# Side-chain replacements in a nanobody against a Halobaculum DUF7508 protein

The starting design is a 124-residue nanobody (VHH) modelled against a DUF7508 domain-containing protein from an unclassified Halobaculum. Every structure and outcome here is computed, and none rests on measurement.

Target sequence: MPIQKRWTKATVENVESRVPEGKGVYELKSFGELVFVGYSRFLRRDLAEVVGRQTPNYFRFQRVEYPEEARRVAARHFDRFVETNGSRPRWNTERP

Starting nanobody: QVQLQQSGGGLVQAGGSLRLSCAASGRTDRIYATGWFRQAPGKEREFVGGIARVFDNATYADSVRGRFTISRDDAKATVYLQMNSLKPEDTAVYYCATGRSFFPLDRRELYDIWGQGTQVTVSS

Folding the sequences together gives this model.
Amino acid sequence: MPIQKRWTKATVENVESRVPEGKGVYELKSFGELVFVGYSRFLRRDLAEVVGRQTPNYFRFQRVEYPEEARRVAARHFDRFVETNGSRPRWNTERP
Amino acid sequence: QVQLQQSGGGLVQAGGSLRLSCAASGRTDRIYATGWFRQAPGKEREFVGGIARVFDNATYADSVRGRFTISRDDAKATVYLQMNSLKPEDTAVYYCATGRSFFPLDRRELYDIWGQGTQVTVSS
Repeated sequence: MPIQKRWTKATVENVESRVPEGKGVYELKSFGELVFVGYSRFLRRDLAEVVGRQTPNYFRFQRVEYPEEARRVAARHFDRFVETNGSRPRWNTERP
Repeated sequence: QVQLQQSGGGLVQAGGSLRLSCAASGRTDRIYATGWFRQAPGKEREFVGGIARVFDNATYADSVRGRFTISRDDAKATVYLQMNSLKPEDTAVYYCATGRSFFPLDRRELYDIWGQGTQVTVSS
């Protein structure tokens, strides 16, 4: 399942209306820059908390069925970013 | 306000293990991340590992990955640092800290409440 191609404005209202609860991968963007790639078993809950607290500008997500798939997909997106940019996303401390 | 009480620590021989505890009280609903840092004499405080509330997974500095494990007990509002295969280089004062941001976990300046510190001494 591919990640959404378009970014959604990061508001709690958009998370609650557009993100299904469940397992998935998410990406956060601020000031034109991807800042985080992560995964969650509770995508809506976790995105709502992060958006509400750290106020990225945009998010996008990809639903996955299994937790191990979620980690693998997030790691793949992280690796692609590092390969392209030469450094990890600013909010990631280590590879997912 | 949040208060942190550390426990554990002490003197141990190389190869040994210790478990440190960081118990939070007060407005624990305002804790978004818990980090462990350490400071050896004459060195700057360095990141050891951390855990954010929105993920179950902990993150570790390269120097301790595979030897240290962070876990949490939400009912006790307590975070643990299990330290295995200890080396003399791990000798330091260990601090837990809580922050009001989920990410990044390794940025010391994002942590505003700090525990009192616990001495860990690893003899050769």

Numbering runs sequentially along each chain, not by an antibody scheme. Both chains have an Arg53, so target residues are always marked as such.

The nanobody's CDR1 Tyr32, CDR2 Val54 and CDR3 Phe102 lie against a helical surface that includes target Glu49, Val50, Arg53 and Gln54. CDR3 continues past target Phe36, on a strand, to the loop bearing target Trp91 and Thr93. Binder Arg53, Asp56 and Arg65 form salt bridges with target Glu49, Arg41 and Glu94, respectively.

Each candidate makes replacements in the baseline, the best design so far.

## T59Y/P104Y

Problem: CDR2 Thr59 rests on target Thr93 and Glu94, and CDR3 Pro104 on target Trp91. Would T59Y/P104Y be predicted to bind less well than the baseline?

Solution: Yes, less well. Both tyrosines keep those partners, and Tyr104 adds a hydrogen bond to target Trp91. However, binder Arg100 and Phe102 lose their backbone hydrogen bonds to the target helix. Removing the rigid proline may shift CDR3, though either replacement could be responsible.

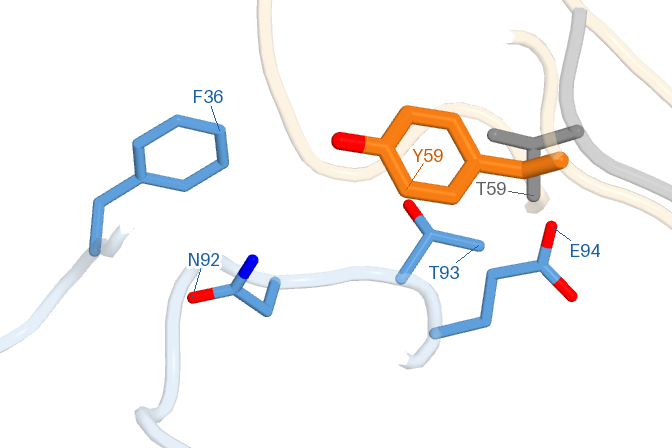
T59Y near target Thr93 and Glu94, with the old side chain gray, the new one orange and target residues blue. Each close-up shows one of several predicted models, with close polar atoms joined by dashes; some don't hold up in repeat predictions, and the text doesn't count them.

## S101V/F103Y

Problem: In CDR3, Ser101 grazes target Gln54. Phe103 contacts target Phe36, Val50 and Trp91, and makes a backbone hydrogen bond to target Gln54. Evaluate how S101V/F103Y affects predicted binding.

Solution: It probably underperforms the baseline. Val101 settles against target Gln54, but Tyr103 and binder Val54 both lose touch with target Val50. An added hydroxyl may suit this hydrophobic patch poorly.

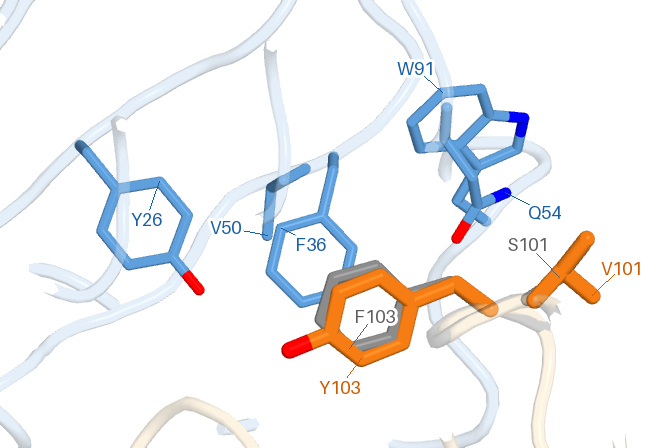
F103Y and S101V with target Phe36, Val50, Gln54 and Trp91.

## F103W/L105F

Problem: Phe103 occupies that hydrophobic patch, while CDR3 Leu105 makes a backbone hydrogen bond to target Thr93. Assume F103W/L105F is introduced. Is binding predicted to drop?

Solution: Yes, sharply. No reliable bound arrangement emerges, so new contacts cannot be read. The larger side chains may crowd the site.

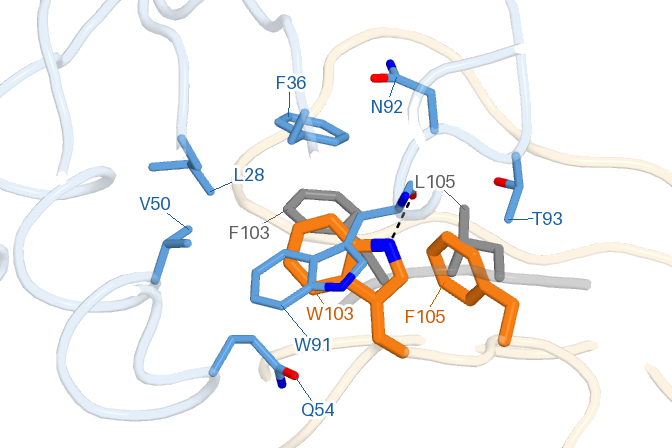
F103W and L105F with target Phe36, Trp91 and Thr93.

## V54I

Problem: CDR2 Val54 lies against target Asp46, Glu49 and Val50. Is predicted binding lower or higher after V54I?

Solution: Higher, and this candidate becomes the baseline. Ile54 itself retains only target Glu49, but binder Phe103 now reaches target Leu28 and Gln54, and Leu105 leans on target Thr93. Some contacts go, including binder Asp106's hydrogen bond to target Thr93. The extra carbon may help indirectly, by reseating CDR3.

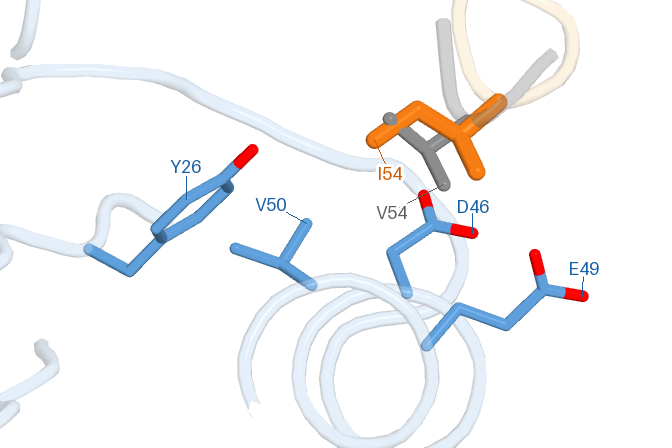
V54I beside target Asp46, Glu49 and Val50.

## D56N/F102W/L105N

Problem: CDR2 Asp56 pairs with target Arg41. In CDR3, Phe102 covers target Glu49, Val50 and Arg53, and Leu105 meets target Thr93. True or false: D56N/F102W/L105N is predicted to bind less tightly than the baseline.

Solution: True, much less tightly. The complex cannot be placed with confidence. Losing the salt bridge's negative charge, enlarging the ring and making position 105 polar are all plausible causes.

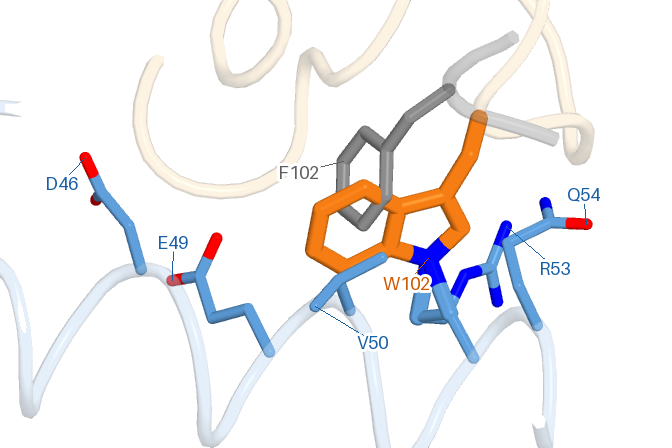
F102W with target Glu49, Val50, Arg53 and Gln54.

## Y32K

Problem: CDR1 Tyr32 lies against target Arg53. Going by the prediction, can I order Y32K without worrying about losing binding?

Solution: No, binding likely drops. Lys32 gives up target Arg53 and forms a salt bridge with target Glu49, while binder Arg53 loses its own bridge to that glutamate. The lysine appears to displace an existing partner, sacrificing packing for no net gain in charge pairing.

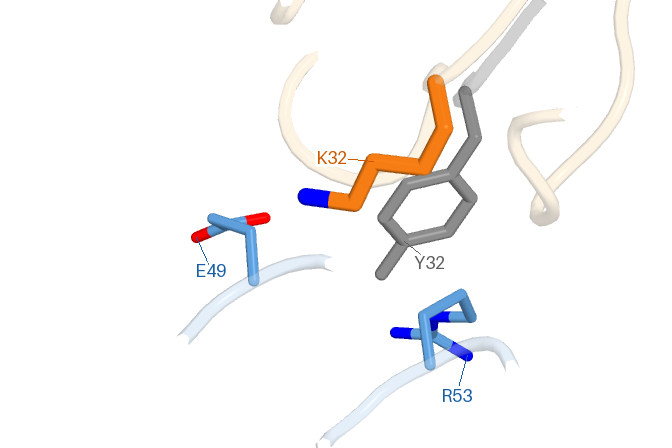
Y32K with target Glu49 and Arg53.

## I54H/T59V

Problem: Ile54 touches target Glu49. In this baseline, Thr59 both rests on and hydrogen-bonds to target Glu94. Would I54H/T59V be expected to bind less well?

Solution: Yes, less well. His54 gains a backbone hydrogen bond with target Arg45, but binder Phe103 slips off target Leu28. Val59 has threonine's shape without its hydroxyl, so it keeps the packing and loses the hydrogen bond. Either loss could matter.

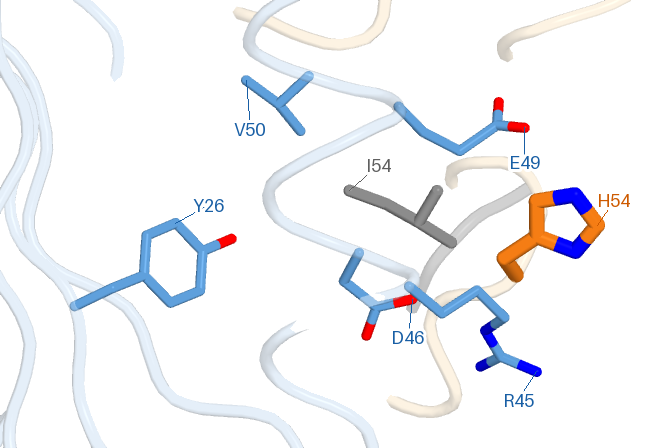
I54H with target Arg45, Asp46 and Glu49.

## R53Q/T59Y/F103V

Problem: Binder Arg53, in CDR2, pairs with target Glu49, Thr59 bonds to target Glu94, and Phe103 spans the hydrophobic patch. Evaluate the predicted effect of R53Q/T59Y/F103V.

Solution: It probably falls far below the baseline, and yields no dependable pose. A lost charge, a bulkier position 59 and a patch left underfilled by valine may all contribute.

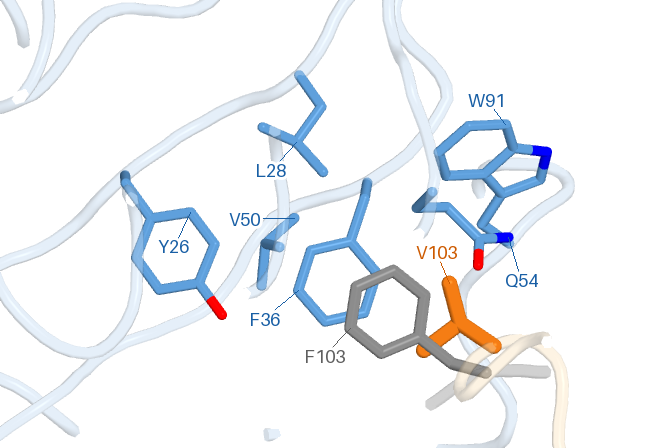
F103V with target Leu28, Phe36, Val50 and Trp91.

## I54F/S101F/F103Y

Problem: Ile54 contacts target Glu49, Ser101 only brushes target Gln54, and Phe103 sits among target Leu28, Phe36, Val50 and Trp91. Assume I54F/S101F/F103Y is introduced. Is binding predicted to drop?

Solution: Yes, steeply, with the nanobody's placement left uncertain. Every replacement adds bulk, perhaps more than the site accommodates.

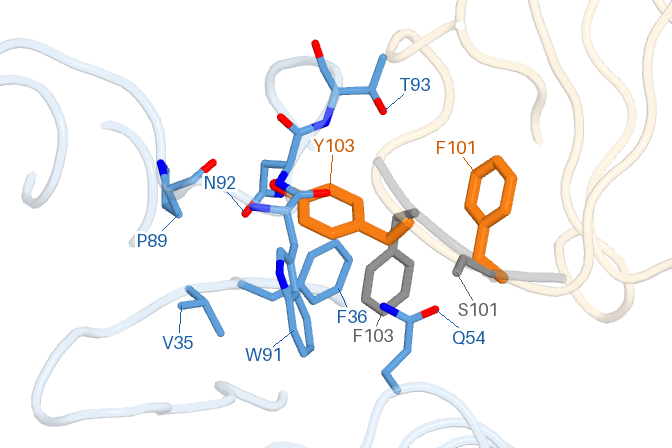
F103Y and S101F, overlaid on the earlier design's pose, with target Phe36, Gln54 and Trp91.

## F103I/L105T

Problem: Phe103 contacts the patch that includes target Phe36 and Trp91, and Leu105 lies on target Thr93. Is predicted binding lower or higher after F103I/L105T?

Solution: Much lower, with no convincing complex. Isoleucine is hydrophobic but lacks a flat ring, and threonine is shorter and more polar than leucine. Both also branch next to the backbone, which could disturb the loop's hydrogen bonds.

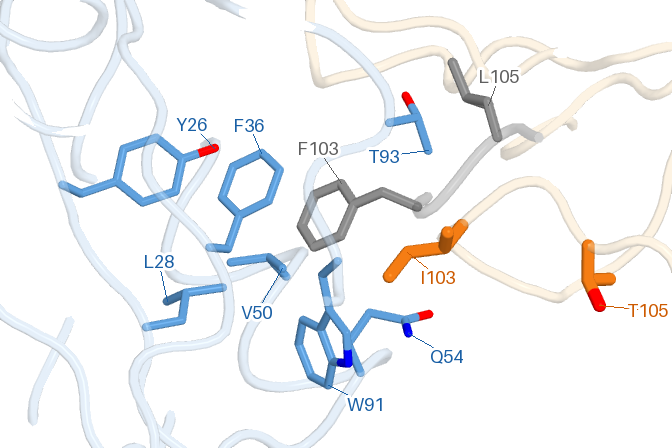
F103I and L105T with target Phe36, Trp91 and Thr93.

## N57L/L105R

Problem: CDR2 Asn57 lightly touches target Tyr39, and Leu105 holds target Thr93 through packing and a backbone hydrogen bond. True or false: N57L/L105R is predicted to bind less tightly than the baseline.

Solution: True, by a wide margin, and the binding mode is unresolved. Aromatic, polar and charged replacements of Leu105 all accompany this result. That suggests leucine's fit matters, although it is never replaced alone.

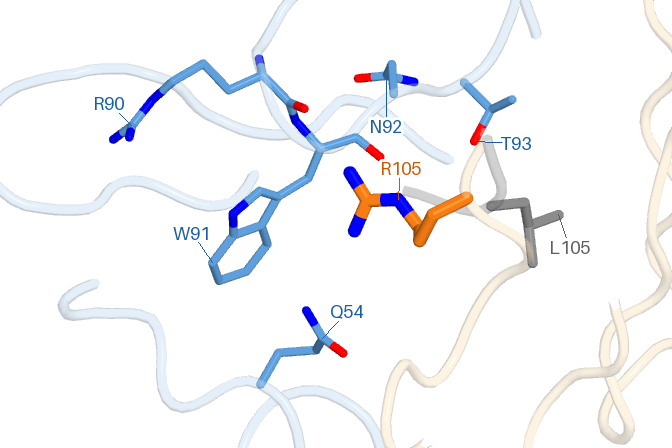
L105R, superimposed on the earlier design's pose, with target Arg90, Trp91 and Thr93.

## T59I

Problem: Thr59 contacts target Thr93 and Glu94, hydrogen-bonding to the latter. On the prediction alone, can I order T59I without risking binding?

Solution: No, binding likely drops. Ile59 touches the same residues but cannot make the hydrogen bond, and other contacts are unchanged. This single replacement suggests that a small hydroxyl-bearing side chain suits the neighboring carboxylate better than a hydrocarbon does.

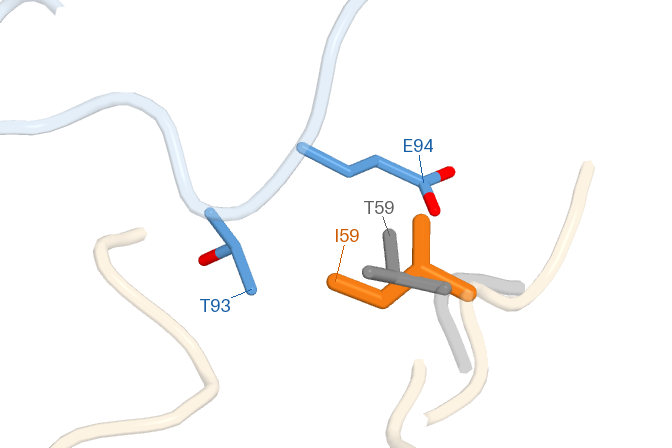
T59I beside target Thr93 and Glu94.

## Y32L/R100K/R108P

Problem: Tyr32 rests on target Arg53, to which CDR3 Arg100 makes a backbone hydrogen bond. CDR3 Arg108 has no lasting target contact. Would Y32L/R100K/R108P be predicted to bind less well than the baseline?

Solution: No, it is predicted to bind better, and all three replacements carry forward. Leu32 keeps the packing, Lys100 only skims target Arg53, and Pro108 makes no stable contact. Binder Arg53 also comes close to the like-charged target Arg53. These contacts do not explain the gain. Proline might stiffen CDR3, but no replacement can be credited separately.

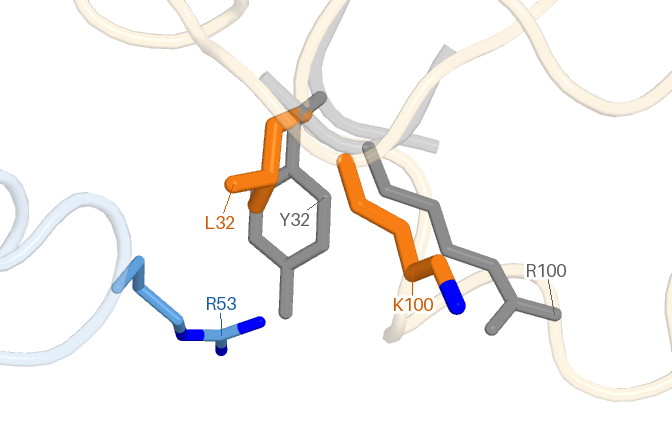
Y32L and R100K around target Arg53.

## D56E/T59S

Problem: Asp56 forms a salt bridge with target Arg41, and Thr59 hydrogen-bonds to target Glu94. Evaluate how D56E/T59S affects predicted binding.

Solution: It probably outperforms the baseline, and takes its place. Glu56 preserves the salt bridge, while Ser59 preserves both packing and hydrogen bond. A longer acid or a smaller hydroxyl-bearing residue may ease the geometry, but the unchanged contacts cannot say which.

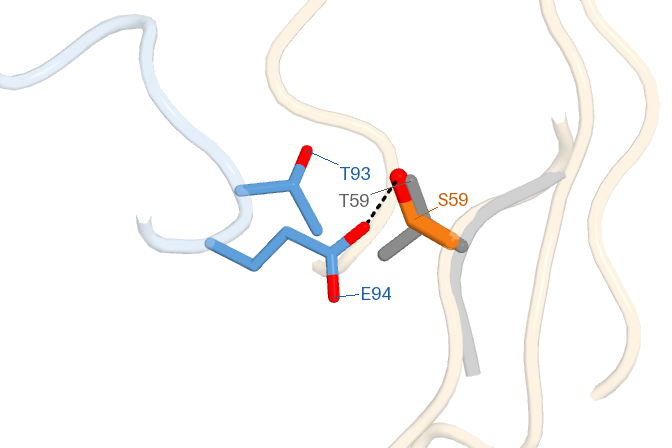
T59S beside target Thr93 and Glu94.

## I54K/F102R

Problem: Ile54 and Phe102 both touch target Glu49, and Phe102 also covers target Val50 and Arg53. Assume I54K/F102R is introduced. Is binding predicted to drop?

Solution: Yes, greatly, and no trustworthy pose remains. Although target Glu49 is acidic, the new positive charges would sit near arginines on both chains and replace hydrophobic packing, a likely poor exchange.

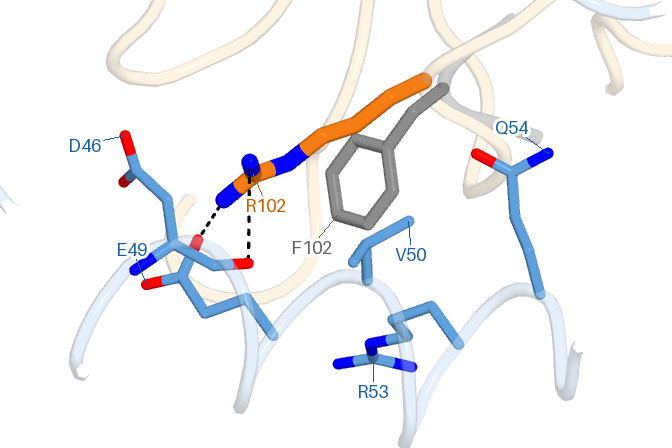
F102R with target Glu49, Val50 and Arg53.

## L32W/P104Q

Problem: Leu32 lies against target Arg53, and Pro104 against target Trp91. Is predicted binding lower or higher after L32W/P104Q?

Solution: Much lower. Trp32 keeps its partner, and Gln104 gains hydrogen bonds with target Arg90, Trp91 and Thr93. Around target Gln54, binder Lys100 and Ser101 gain hydrogen bonds while Phe103 loses its backbone bond. As with P104Y, removing proline may rearrange CDR3 at a cost the new bonds do not repay, though tryptophan's bulk could also contribute.

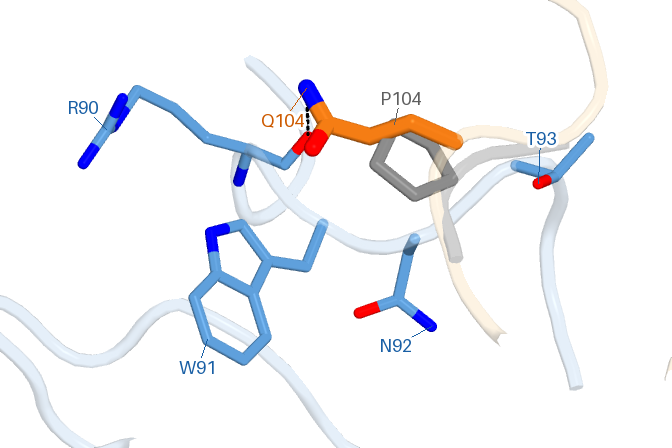
P104Q with target Arg90, Trp91 and Thr93.

## A58S

Problem: CDR2 Ala58 makes only glancing contact with target Glu94. True or false: A58S is predicted to bind less tightly than the baseline.

Solution: True. Ser58 remains just as peripheral, yet binder Arg53 loses its salt bridge with target Glu49 and Phe103 leaves target Leu28. Ile54 gains contact with target Asp46. The effect seems indirect, perhaps a shift in CDR2.

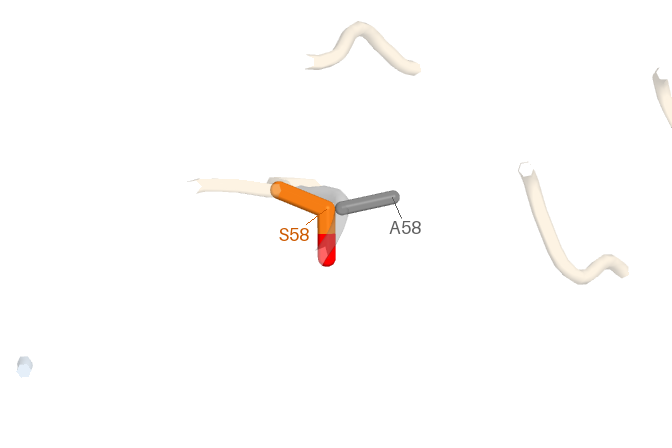
A58S, with no target residue near enough to draw.

## The best design and what the target favors

The best design combines Y32L/V54I/D56E/T59S/R100K/R108P. It has a confidently modelled interface and is predicted to bind far better than the start.

Final nanobody: QVQLQQSGGGLVQAGGSLRLSCAASGRTDRILATGWFRQAPGKEREFVGGIARIFENASYADSVRGRFTISRDDAKATVYLQMNSLKPEDTAVYYCATGKSFFPLDRPELYDIWGQGTQVTVSS

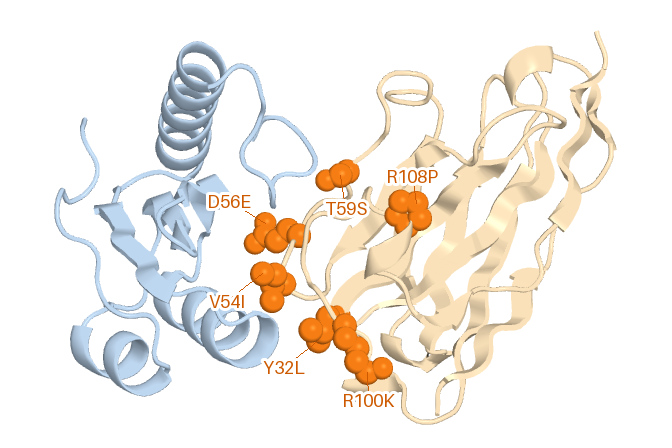
The whole final complex, with the target pale blue, the binder pale orange and side chains that differ from the start as orange spheres.

The predictions favor an intact CDR3 core: Phe102 on the target helix, Phe103 among target Leu28, Phe36, Val50 and Trp91, Pro104 against target Trp91, and Leu105 on target Thr93. Every candidate altering this stretch fares worse, though each carries several replacements.

Around that core, they favor medium-sized aliphatic side chains: isoleucine at binder position 54 and, less certainly, leucine at 32. Position 59 suits serine or threonine, which can hydrogen-bond to target Glu94, and position 58 suits alanine over serine. The best design also pairs binder Arg53 with target Glu49, Glu56 with target Arg41, Arg65 with target Glu94, and Asp106 with target Arg88.

The predictions discourage larger rings in the core, hydrophobic or bulky residues at 59, and extra positive charge near target Glu49 and Arg53. They also give little reward for new hydrogen bonds or salt bridges that displace existing ones.